The target, a DUF4188 domain-containing protein from Actinomycetes: MAENGEPIAVLLIGMRVNKWRSPQHWLPVFFAMPRMLRALRADPESGLLGYRILWGPWFGQVTVVQYWRRAGDIRAFSHAEDLTHRPAQDAFAARFGRSKGAVGIWHEMLSVRAGAYQCLYGDMPPIGIGAIRGLDPAMSRPDGVGYIKGEDPELAALIK

The starting minibinder, 64 residues long: LISDKEAFGFFSFLISVSLDTKGKKLIESKDGKRKFYVENNFDDVDEEKSKEAQERIKKALNKD

The site was a largely hydrophobic groove, lined by A32, M36, F77 and F92 from the target's helices and I13 and I105 from its strands, with arginines such as R35, R75 and R95 nearby. The binder laid its first helix in the groove, while its second helix reached target R86, D90 and A93. All structures and binding effects described here came from computation, and experiments might show otherwise.

## Variant 1: F10V/F11W

In the first helix, binder F10 touched target V29, A32, F92 and I105, and F11 touched target I13, A32, M33 and M36. F10V/F11W left predicted binding about the same, so the starting design remained the reference, the best so far. Valine kept only A32 and F92, whereas tryptophan added target L37, Q66 and F77. Gain may have offset loss.

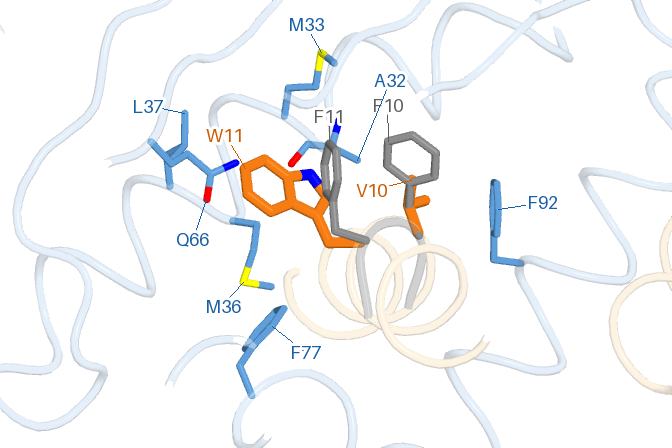
F10V/F11W among target A32, M36, Q66 and F92, with old side chains gray, new ones orange and target residues blue. Each close-up shows one of several predicted models, with close polar atoms joined by dashes; the text goes by what most predictions agree on, which may be fewer bonds.

## Variant 2: G9Y

G9Y put a large ring on a first-helix position that had grazed target A88, Q89 and F92. The variant was predicted to bind far worse and could not be placed reliably. The helix probably lay too close to the target to admit tyrosine.

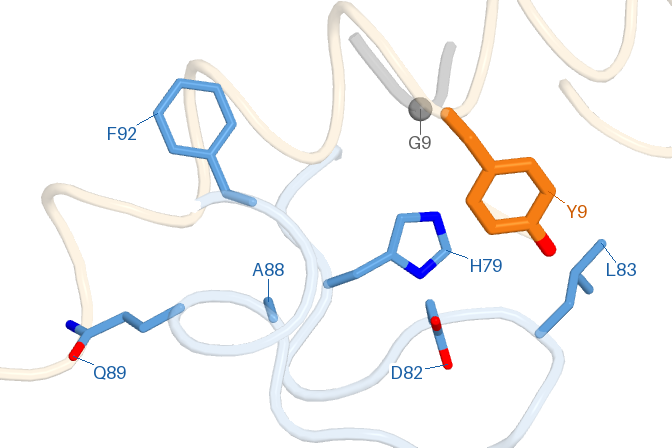
G9Y with target A88, Q89 and F92.

## Variant 3: F8E/L14N

F8E/L14N made two first-helix residues polar: F8 had rested against target A39 and F77, and L14 against target F92 and I105. The pair came out ahead in the prediction and became the reference. Glutamate retained F77 and asparagine I105, while binder D4 gained a salt bridge to target R38 and binder E6 met target A91 and R95. The helix may have settled more comfortably, though neither mutation could be credited alone.

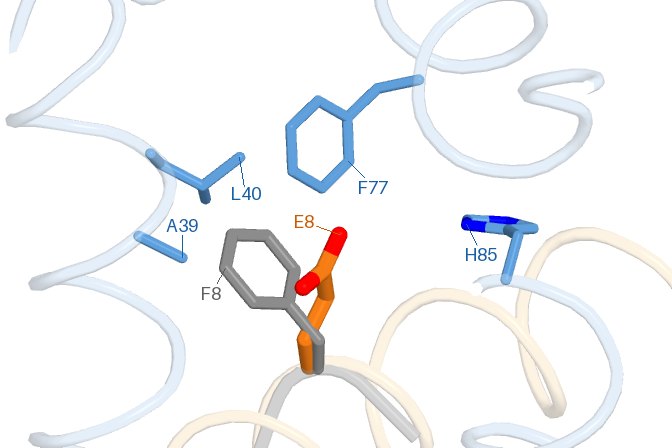
F8E beside target A39, L40, F77 and H85.

## Variant 4: E8K/R34N

Binder E8 touched target F77, and the binder's loop residue R34 hydrogen-bonded to the backbone of target F96 and G97. E8K/R34N was computed to be unfavorable. Lysine met target M36, and the shorter asparagine kept only a contact with target K100. The lost hydrogen bonds, the charge reversal or both could have been responsible.

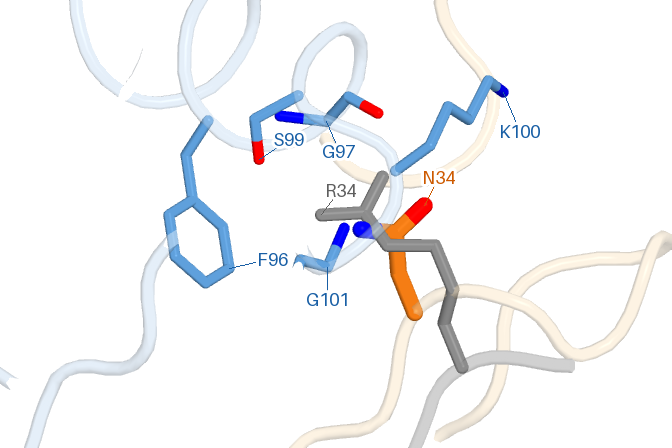
R34N near target F96, G97 and K100.

## Variant 5: L61W

L61W enlarged a second-helix residue that had only brushed target F96. It came out far behind in the prediction, with no dependable binding arrangement. Tryptophan may have crowded the interface or disturbed the binder's own fold.

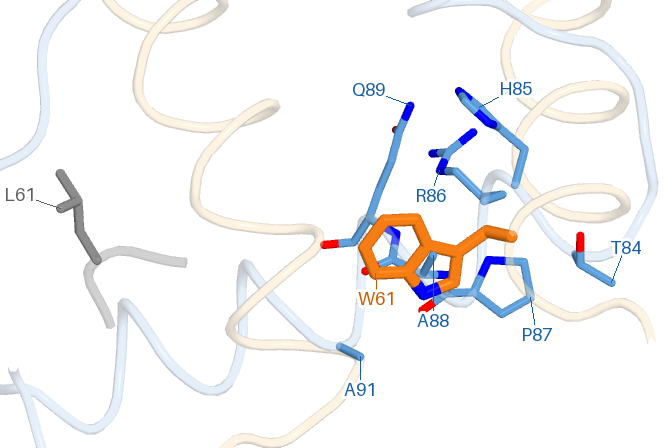
L61W overlaid on the earlier design's pose, near target H85, R86 and Q89.

## Variant 6: F11Y/N14Y

Binder F11 now lay among target L11, M36, L40, W68 and F77, and binder N14 against target I105. F11Y/N14Y was computed to be strongly unfavorable. The binder shifted, leaving Y11 on target I13 and M36, and Y14 on target F92, F96 and I105. Burying a hydroxyl or adding bulk plausibly displaced the helix.

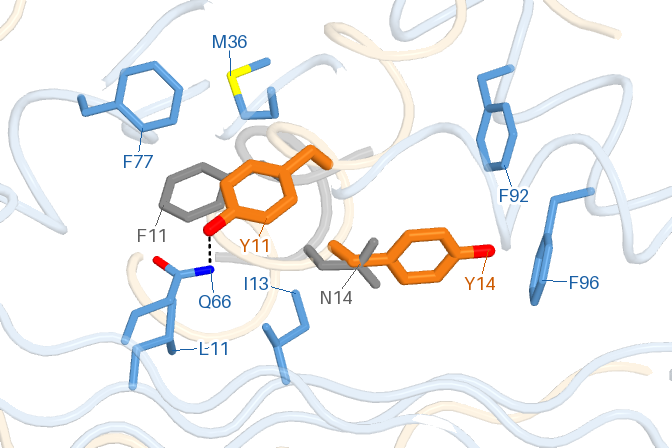
F11Y/N14Y among target I13, M36, F92 and F96.

## Variant 7: G9S/I15L

Binder G9 skimmed target A88, Q89 and F92, while I15, further along the helix, nestled against target L11, S78, H107 and M109. With G9S/I15L, predicted binding was far worse and no reliable placement emerged. Crowding at position 9 would fit the G9Y result too, but leucine's different branching could also have mattered.

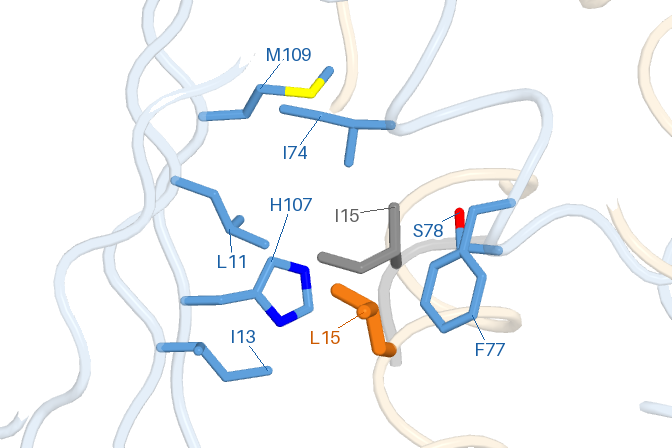
I15L among target L11, S78, H107 and M109.

## Variant 8: E6T

E6T replaced a first-helix glutamate that touched target A91 and formed a salt bridge with target R95. The variant came out behind in the prediction. Short, neutral threonine found no lasting partner, suggesting that the charge pair had been useful.

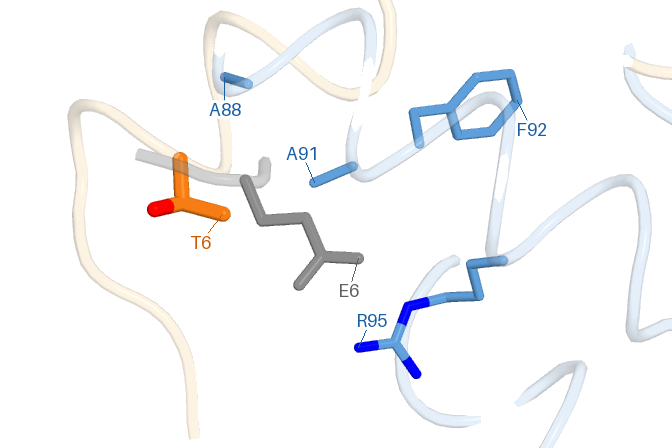
E6T near target A91 and R95.

## Variant 9: L1D/E6Q

L1D/E6Q altered the binder's first residue, which grazed target R95, and the glutamate paired with that arginine. The combination was predicted to bind worse. Aspartate only brushed target R35, and glutamine R95. Glutamine has glutamate's length without its charge, which again pointed to the salt bridge, although L1D may have contributed.

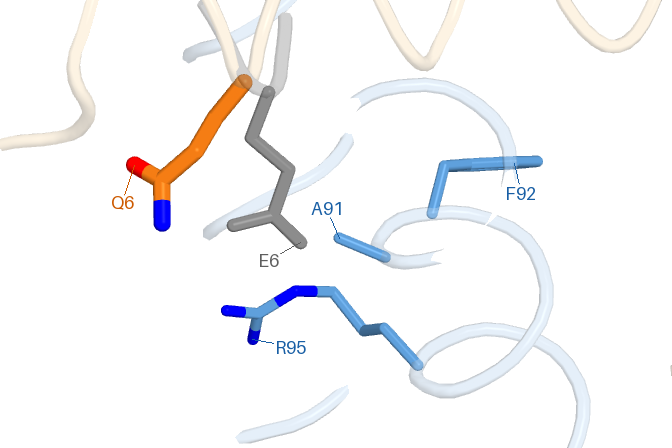
E6Q beside target A91, F92 and R95.

## Variant 10: I2L

In the binder's opening loop, I2 lay against target P28, F31 and A32, and its backbone hydrogen-bonded to target R35. I2L was computed to be unfavorable. Leucine kept P28 and the hydrogen bond but traded F31 and A32 for target R95. The nonpolar patch seemed to prefer isoleucine's shape.

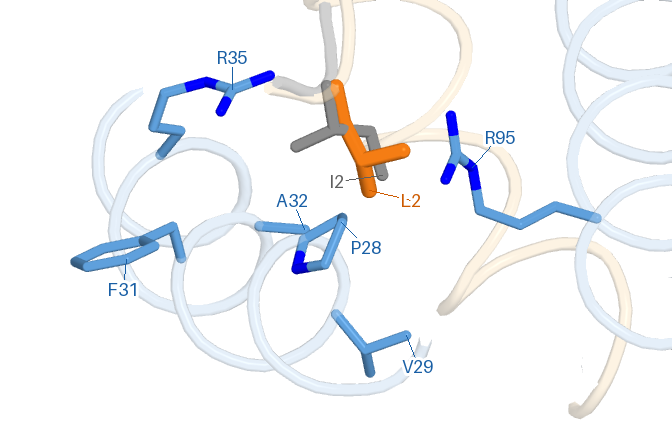
I2L with target P28, F31, A32, R35 and R95.

## Variant 11: A7Y

A7Y replaced a first-helix methyl group tucked against target A32 and R35. The prediction put it far behind. Tyrosine kept only A32, and binder F10 and F11 lost target M36 and L40, respectively. The ring probably kept its neighbors from seating fully.

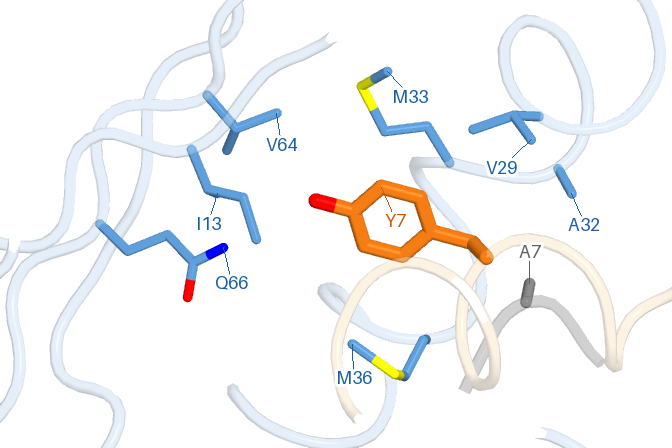
A7Y among target A32, M33 and M36.

## Variant 12: L1E

L1E made the binder's first residue, in glancing contact with target R95, acidic. It was predicted to bind worse. Glutamate found no stable partner and binder S12 lost target H85, but these small changes did not clearly explain the result.

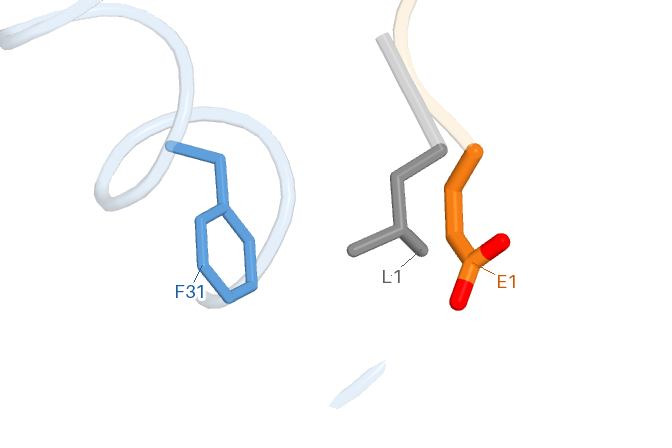
L1E near target F31.

## Variant 13: L1M/E6K

Binder L1 still brushed target R95, and binder E6 bridged to it. L1M/E6K came out behind in the prediction. Neither new residue held a target contact, and binder I2 left target P28, F31 and A32. Repulsion between lysine and R95 may have loosened this end of the binder.

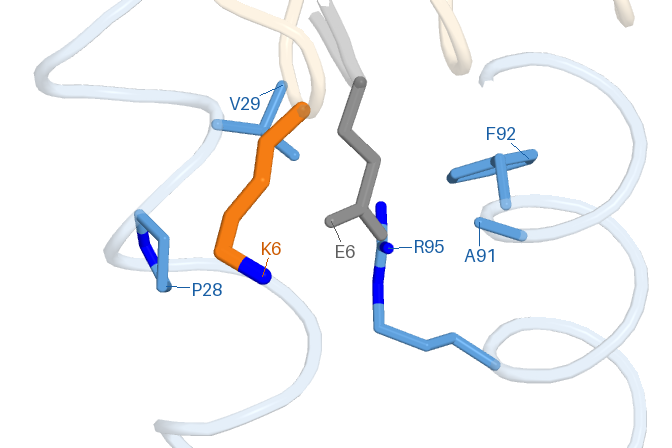
E6K with target A91, F92 and R95.

## Variant 14: S18G

S18G removed a first-helix side chain that hydrogen-bonded to target H107. The mutation was computed to be favorable and joined the reference. Glycine only grazed H107, while binder I2 gained target R95 and binder K5 gained target P87 and A91. The extra room perhaps allowed an adjustment worth more than the hydrogen bond.

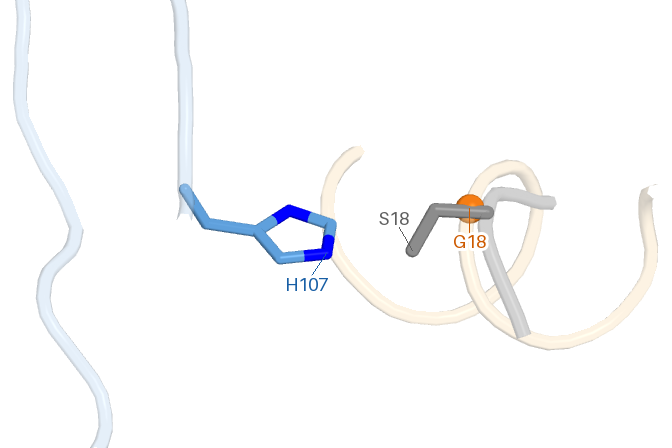
S18G beside target H107.

## Variant 15: D20L

Late in the first helix, binder D20 had originally paired with target R75, but by now merely skimmed target A80. D20L was predicted to bind better and was carried into the reference. Leucine lay against target E81, as did binder K49. Removing an unpaired negative charge near that glutamate probably helped.

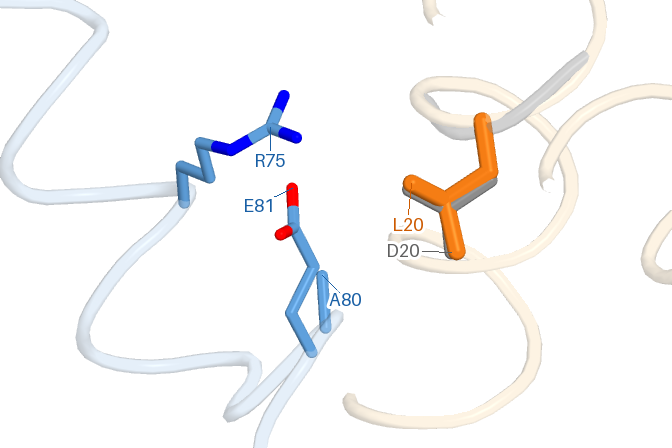
D20L near target R75, A80 and E81.

## Variant 16: E6P

Binder E6 now touched target A91 and formed salt bridges with target R95 and R98. E6P was computed to be unfavorable. Proline made no persistent contact, and binder L1 lost a backbone hydrogen bond to R95. Loss of charge was again a likely cause, possibly compounded by helix distortion.

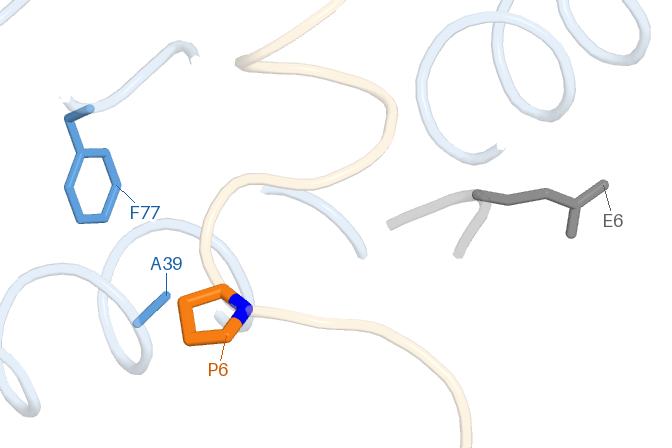
E6P with the old binder overlaid on the new pose, near target A39 and F77.

## Variant 17: F36V

F36V shortened a residue in the binder's second strand that leaned on target F96. It came out about level in the prediction, and the reference was retained. Valine scarcely reached F96, suggesting that this contact contributed little.

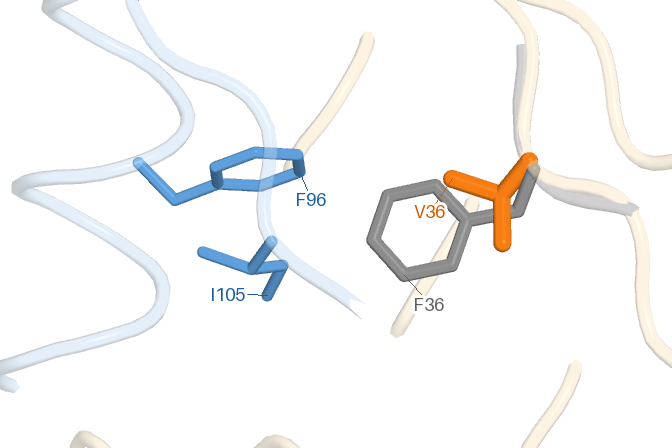
F36V with target F96 and I105.

## The design and its site

The best design carried F8E/L14N/S18G/D20L and was predicted to bind far better than the start, with a confidently modelled interface.

Its sequence: LISDKEAEGFFSFNISVGLLTKGKKLIESKDGKRKFYVENNFDDVDEEKSKEAQERIKKALNKD

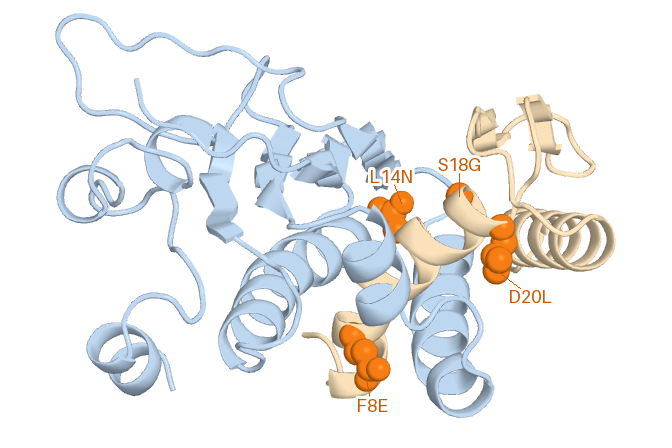
The final complex, with the target pale blue, the binder pale orange and the mutated side chains as orange spheres.

The predictions favored a closely seated first helix with nonpolar anchors: binder F10 and F11 around target I13 and M36, binder F13 on target F92, and binder I15 on target L11 and M109. Small residues suited binder positions 7, 9 and 18. Polar E8 and N14 were favored as a pair, with N14 ultimately hydrogen-bonding to target H107 and the W106 backbone. At the edges, the preferred binder had isoleucine at 2, glutamate at 6 facing target R95 and R98, and leucine at 20 beside target E81, and it kept R34 against the target's backbone.

The predictions argued against bulky rings at binder positions 7, 9 and 61, paired tyrosines at 11 and 14, an acidic first residue, and every tested replacement of the glutamate at 6.